# Exploring minibinder substitutions against a dirigent protein

The target is a dirigent protein from Pseudomonadota, or possibly one domain of it.

Target sequence: MRTDLRWKISVALCGGLLACAGAHAQEKHVVAFDAPASGNKYTVMHILDVGDVPEHKLRLYELVRAYGGKDQTIEGVVLKEAVIRASSDLTDLNGLGRSYVEYRMESGDKIFARGYFLNHKLANTDRLKNLTELDITGGTGKFRGIHGVVRAETVNDGKAFNQNRTEFEYWFDR

Starting binder: MSDRPVTDEDLAALRRRIDAAEERARAAGSERDLELVEELREFVDSPLYPMPQAMPLLIRILDRL

Predicted complex (target, then binder):
């Protein structure tokens, strides 16, 4: 209902009726999670060479990332793993992808998010950086009515070093 | 996200956002944000510059820095 800020004045008359909704809608939470290198597994990987320039590839994949720590919680429940289902268009590992992510709690509750990522081969290194920006699209159980964003950063060398940090910034509708 | 082609004006605007993010990162004393800005600049300046779909993502990242 908001194309502009025109409702800021009218809320004075209806504010008491909507006070409880306004209180819930204004509380924002931020939590962050680290995933160790041993938690990543590509369970599906399909690669098509485009063939126009060297190393131009289209990828379609599923990646499972384990978070692994009992103290890594969101709303009091342990974040167990993420299942990332993604496609990307990369040249020499640089490019853009789109992902749909299912965050699985140990409770069985879920958070769903979708968005895009950049993959960037770092100059003068053997390292790759992935920057992921997602919008939360919904949740189950404790996470019904969740809204927000997920931001993630990964640095890896394609070998043993693979470090990820995932940050949720979220609120509930009610 | 498969929007119109990226124009020279779009690229100029993107580079201004990079410069502004660098200025904010320096003012905040944030080494992490300076590193991110440098990495994003290297991506934008690459001959493998991203397709039009990447522009909103780059703007989103830069504006949160």

All structures and outcomes here are computed rather than measured, so read every effect on binding as a prediction.

## 1. Mutant L65I

Q: The binder's last residue, Leu65, makes no lasting contact with the target. Is L65I predicted to improve on the starting design?

A: No, the two are roughly equal, and the start remains the incumbent, the best design so far. Ile65 also stays clear of the target, which probably explains why the swap matters so little.

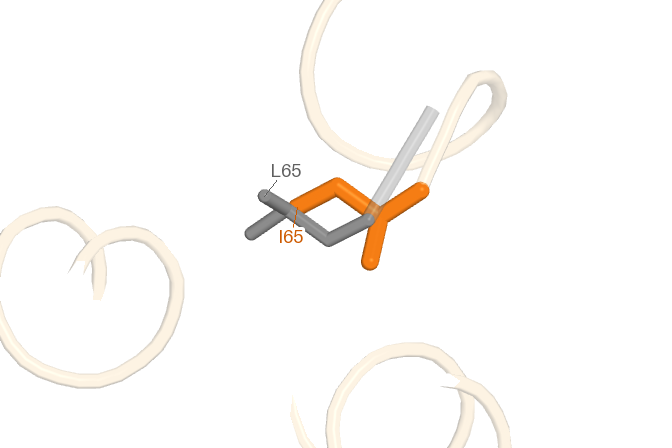
L65I, with the old side chain gray and the new one orange; target residues, blue in close-ups, are too distant to be drawn here. The close-ups each come from a single predicted structure, whose polar contacts are dashed; some don't hold up in repeat predictions, and the text doesn't count them.

## 2. Mutant A54K, R60K

Q: On binder helix 3, Ala54 rests against target Leu96. Binder Arg60 forms salt bridges with target Glu133 and Asp135 and hydrogen-bonds to the backbone of Leu134. Do A54K and R60K improve binding?

A: No, predicted binding gets worse, and the mutant cannot be placed reliably on the target. Lysine keeps arginine's charge but may not reproduce its hydrogen bonds, while Lys54 could put a long, charged side chain against a hydrophobic one. Either might be responsible.

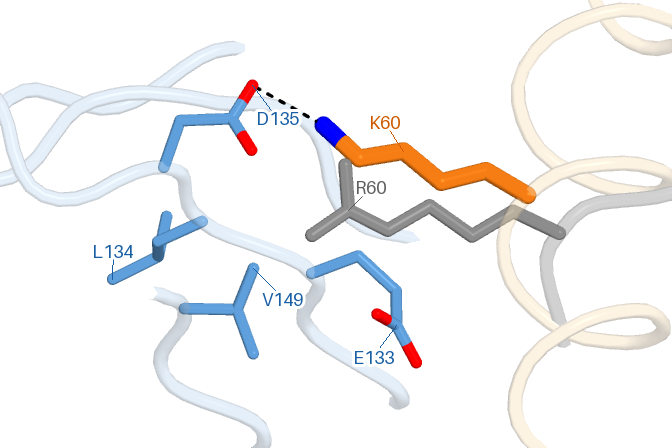
R60K with target Glu133, Leu134, Asp135 and Val149.

## 3. Mutant L57S

Q: Leu57, on binder helix 3, nestles against target Tyr116, Phe117, Leu118 and Glu133. Does binding get better or worse with L57S?

A: Far worse, by prediction, with no convincing bound arrangement. This substitution comes alone, so the loss belongs to position 57. Small, polar serine probably cannot cover the largely hydrophobic patch that leucine buries.

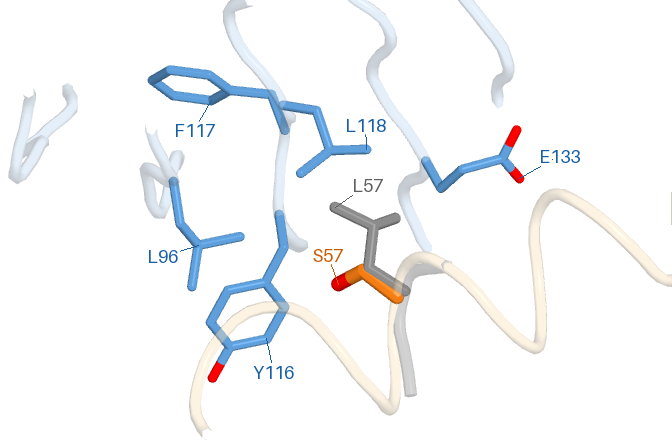
L57S overlaid on the incumbent's pose, with target Leu96, Tyr116, Phe117, Leu118 and Glu133.

## 4. Mutant A54I, L57T, R60E

Q: Binder Ala54 touches target Leu96, binder Leu57 covers the patch around target Leu118, and binder Arg60 pairs with target Glu133 and Asp135. Which binds more tightly, the A54I, L57T, R60E mutant or the incumbent?

A: The incumbent, by a wide predicted margin. The mutant's contacts are uncertain, but Glu60 would face acidic residues that should repel it. Threonine also offers less hydrophobic surface than leucine, and Ile54 may crowd its site. These effects cannot be separated.

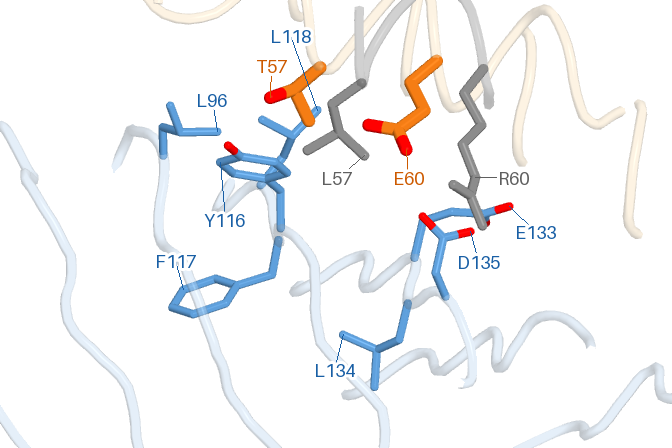
L57T and R60E with target residues including Tyr116, Leu118, Glu133 and Asp135.

## 5. Mutant L57I, I61V

Q: Binder Leu57 lies on the target strand carrying Leu118. One helical turn along, Ile61 meets target Leu131 and Glu133. Do L57I and I61V tend to improve binding or spoil it?

A: They tend to spoil predicted binding, and no dependable pose emerges. Both substitutions stay hydrophobic, which suggests that shape matters too: isoleucine branches closer to the backbone than leucine, and valine is a carbon smaller than isoleucine.

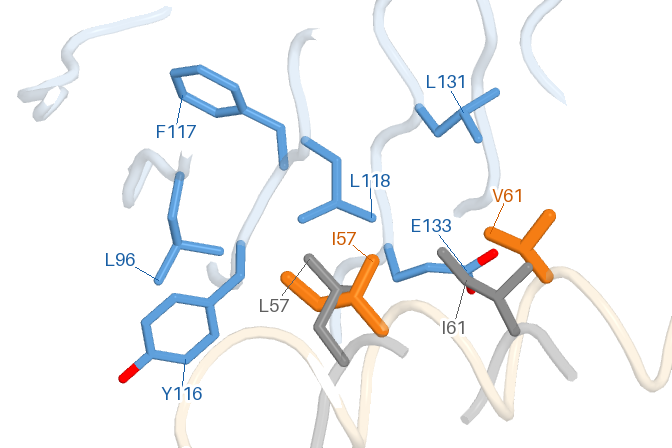
L57I and I61V with target residues including Tyr116, Leu118, Leu131 and Glu133.

## 6. Mutant L57V, R60H

Q: Binder Leu57 contacts target Tyr116 through Leu118, while binder Arg60 reaches target Glu133 and Asp135. Would L57V with R60H bind more weakly than the incumbent, or more strongly?

A: Much more weakly, the prediction says, leaving the binder's placement unresolved. Valine may fall short of the hydrophobic patch, and histidine, shorter than arginine and mostly uncharged, is unlikely to sustain the salt bridges.

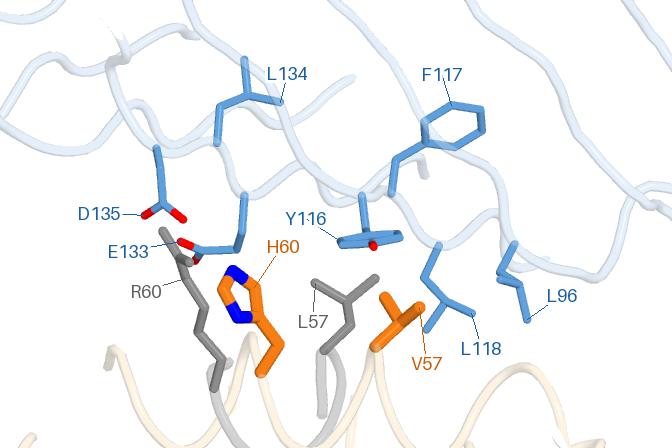
L57V and R60H with target residues including Phe117, Leu118, Glu133 and Asp135.

## 7. Mutant M51H, L57A, R64K

Q: On binder helix 3, Met51 has no regular target partner and Leu57 sits on the hydrophobic patch. Binder Arg64 forms a salt bridge with target Glu133 while lying against target Arg151, a like charge. Are M51H, L57A and R64K together predicted to be an improvement?

A: No, a large step backward, with no trustworthy contacts to inspect. Given the serine result, trimming Leu57 to alanine is a plausible cause, although the other substitutions may contribute.

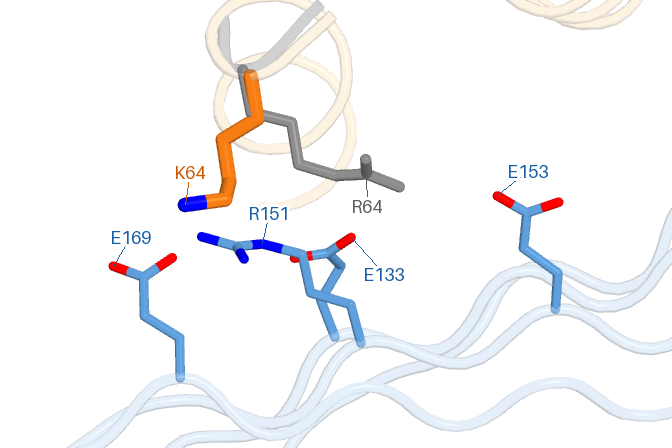
R64K overlaid on the incumbent's pose, with target Glu133, Arg151, Glu153 and Glu169.

## 8. Mutant R32D, R60K

Q: Arg32, on binder helix 2, forms a salt bridge with target Glu153, as binder Arg60 does with target Glu133 and Asp135. Do R32D and R60K improve binding?

A: No, computed binding is far worse, and the complex is poorly defined. Asp32 would turn attraction to target Glu153 into repulsion, and Lys60 may fit its acidic site less well than arginine. Their shares of the loss are unknown.

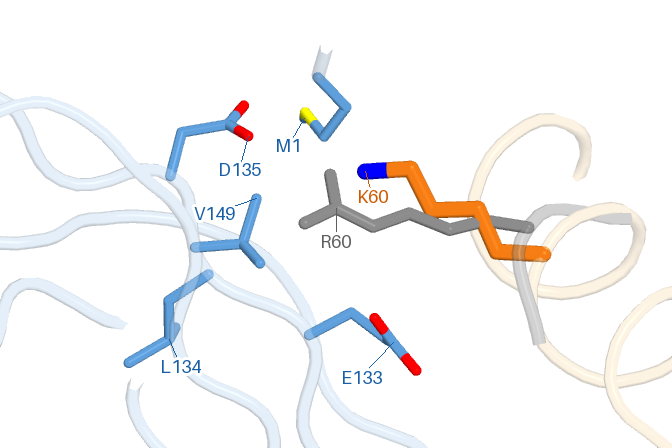
R60K with target residues including Glu133, Leu134, Asp135 and Val149.

## 9. Mutant M1Q, L57F, R60K

Q: Met1, in the binder's opening loop, touches target Tyr116, as does binder Leu57. Binder Arg60 engages target Glu133 and Asp135. Does binding get better or worse with M1Q, L57F and R60K?

A: Most likely worse, according to a prediction that settles on no clear pose. Phenylalanine is hydrophobic, but its rigid ring may fit poorly where leucine sat. R60K has now appeared in several losing mutants, though never alone, and the loss of Met1 could also matter.

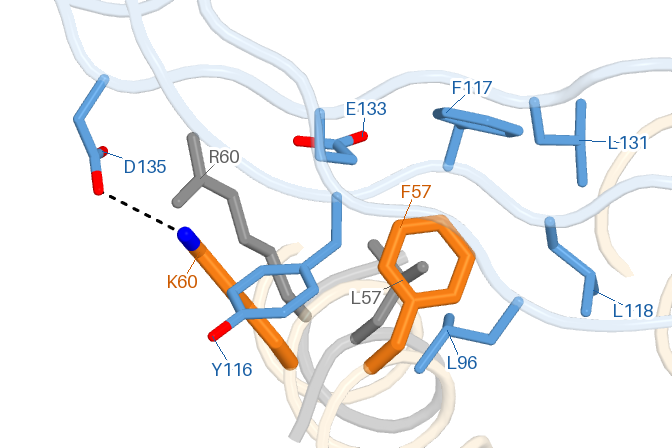
L57F and R60K with target residues including Tyr116, Leu118, Glu133 and Asp135.

## 10. Mutant L36R, R64W

Q: Leu36, on binder helix 2, leans on target Leu131, and binder Arg64 contacts target Glu133 and Arg151. Compare the L36R, R64W mutant with the incumbent: which binds more tightly?

A: The incumbent is predicted to. The mutant's placement is too uncertain for contacts to explain why. Both new side chains are bulky, so crowding is possible at either site.

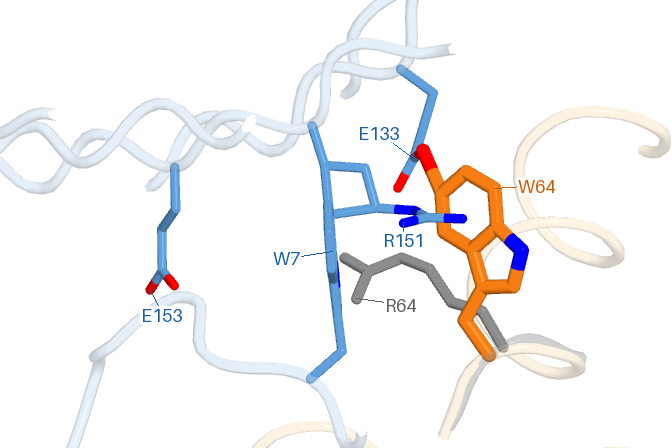
R64W with target Trp7, Glu133, Arg151 and Glu153.

## 11. Mutant E42M, R64E

Q: Glu42, on binder helix 2, only grazes target His120 and Ala123, while binder Arg64 pairs with target Glu133 beside Arg151. Do E42M and R64E tend to help binding or spoil it?

A: They are expected to spoil it badly, and no credible bound structure results. Glu64 might suit target Arg151, but repulsion from target Glu133 could outweigh that. Removing the polar group at binder position 42 may carry its own cost.

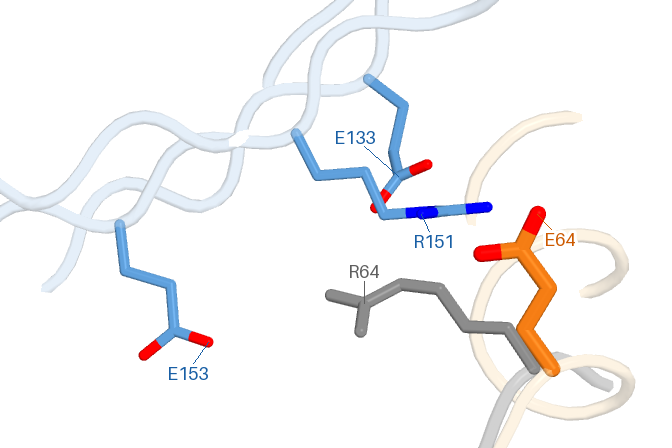
R64E overlaid on the incumbent's pose, with target Glu133, Arg151 and Glu153.

## 12. Mutant E39I, L58I, L65I

Q: Glu39, on binder helix 2, touches target Leu122 and forms a salt bridge with target Lys129. Binder Leu58, on helix 3, contacts target Leu118, and binder Leu65 has no steady partner. Would E39I, L58I and L65I make binding weaker or stronger?

A: Stronger, by prediction, and this mutant becomes the incumbent. Ile39 lies against target His120 and Lys129, Ile58 only brushes target Leu118, and Ile65 remains free. The binder's unchanged Glu42 now rests on target His120 and hydrogen-bonds to it.

Better packing around that histidine may more than repay the lost salt bridge. L65I was neutral alone, which points toward the other two substitutions without distinguishing between them.

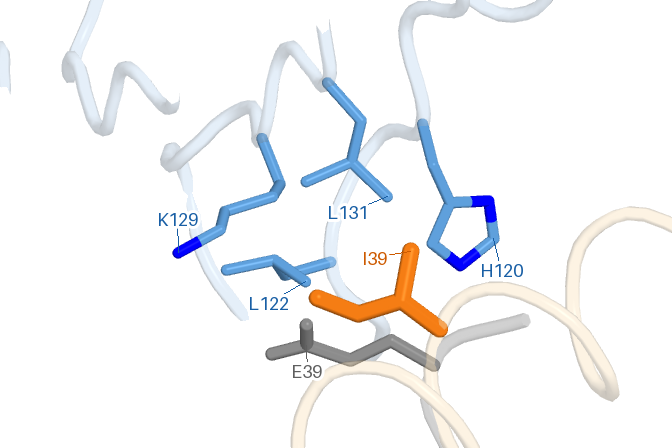
E39I with target His120, Leu122, Lys129 and Leu131.

## 13. Mutant E42L

Q: Binder Glu42 now both touches and hydrogen-bonds to target His120. Is E42L predicted to improve on the new incumbent?

A: No, it is a step backward. Leu42 still contacts the histidine but cannot hydrogen-bond to it, suggesting that the polar interaction supplies something packing alone does not.

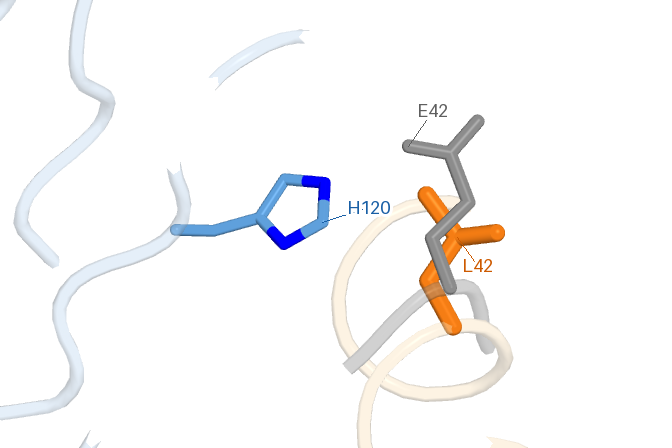
E42L with target His120.

## 14. Mutant R32A, E35L, R64K

Q: Binder Arg32 and Arg64 form salt bridges with target Glu153 and Glu133, respectively, while Glu35 on binder helix 2 just reaches target Lys129. Do R32A, E35L and R64K improve binding?

A: No, modelled binding becomes much worse, and the new contacts cannot be read with confidence. Ala32 cannot pair with target Glu153, which is one possible cause. The earlier mutant lacking Arg32 also fared badly, but neither isolates that position.

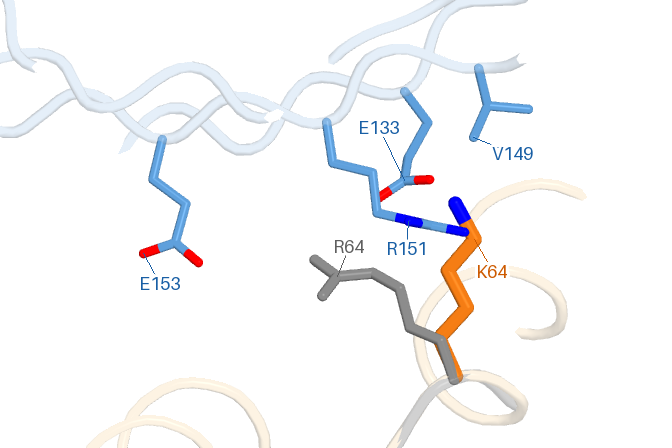
R64K overlaid on the incumbent's pose, with target Glu133, Val149, Arg151 and Glu153.

## 15. Mutant L36K

Q: Binder Leu36 makes a hydrophobic contact with target Leu131. Does binding get better or worse with L36K?

A: Better, the prediction indicates, and L36K joins the incumbent. Lys36 lies against target Glu153 and forms a salt bridge with it, so the gain probably comes from reaching a charge that leucine could not use.

Arginine here was part of a losing mutant, but it came with R64W in an earlier background, so that result need not count against positive charge.

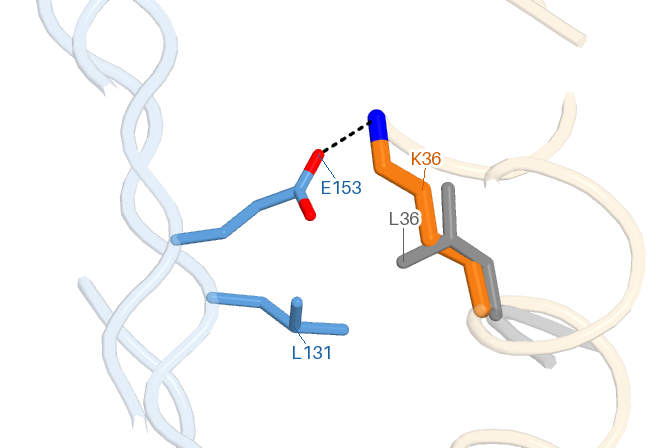
L36K with target Leu131 and Glu153.

## 16. Mutant F43V, R64A

Q: In the incumbent, Phe43 on helix 2 sits against target Gly95 and Leu118. Binder Arg64 now pairs with target Glu169 but still presses close to the positive Arg151. Which binds more tightly, the F43V, R64A mutant or the incumbent?

A: The mutant, by a large predicted margin, and both substitutions are kept. Val43 only skims target Leu118 and His120, while Ala64 keeps contact with target Arg151. Elsewhere, binder loop residues Leu48 and Tyr49 now meet target Asn94, with Tyr49 forming a hydrogen bond, and binder Leu40 loses contact with target Leu131.

Removing the phenyl ring may let the loop approach, and alanine may relieve repulsion from target Arg151. Neither substitution can be credited alone.

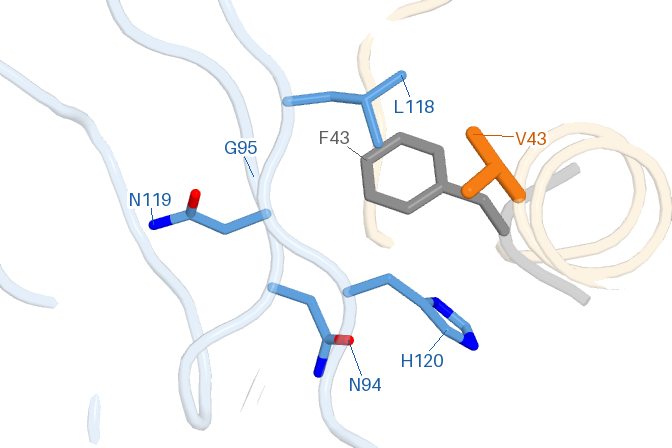
F43V with target Asn94, Gly95, Leu118, Asn119 and His120.

## What this target wants from a binder

The best design overall is mutant 16, which carries L36K, E39I, F43V, L58I, R64A and L65I and is predicted to bind far better than the start.

Final binder: MSDRPVTDEDLAALRRRIDAAEERARAAGSERDLEKVEILREVVDSPLYPMPQAMPLIIRILDAI

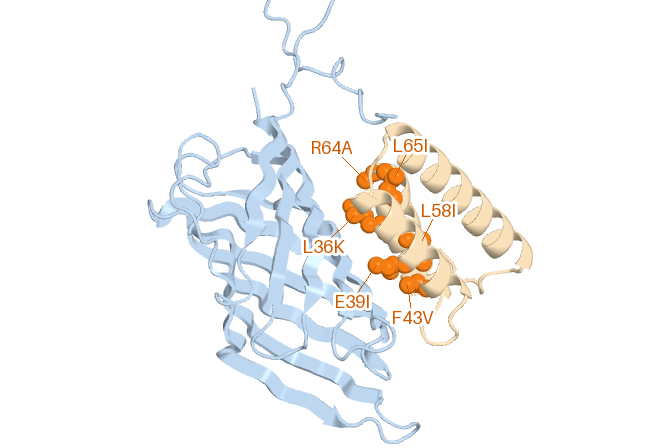
The final complex, with the target pale blue, the binder pale orange and side chains that differ from the start as orange spheres.

On binder helix 3, the predictions favor well-fitted hydrophobic side chains against the target's strands: Leu57 on target Tyr116 through Leu118, Ile61 on target Leu131, and little Ala54 on target Leu96. Beside them, they favor keeping Arg60, which engages target Glu133, Asp135 and the Leu134 backbone. Of these positions, only 57 was tested alone.

On binder helix 2, they favor Lys36 paired with target Glu153, and a hydrogen-bonding Glu42 at target His120. In the final model, binder Ile39 covers target His120 and Lys129, binder Glu35 forms a salt bridge with that lysine, and binder Arg32 rests against target Glu153 and Arg165. Small side chains at binder positions 43 and 64 are favored as a pair. With them, binder Leu48 reaches target Thr91 and Asn94, and binder Tyr49 hydrogen-bonds to target Asn94, His120 and the Asn119 backbone.

The predictions argue most directly against serine at binder position 57 and leucine at 42. Combined substitutions also suggest avoiding other replacements for Leu57 or Arg60, and acidic side chains at 32, 60 or 64, where they would face the target's own negative charges.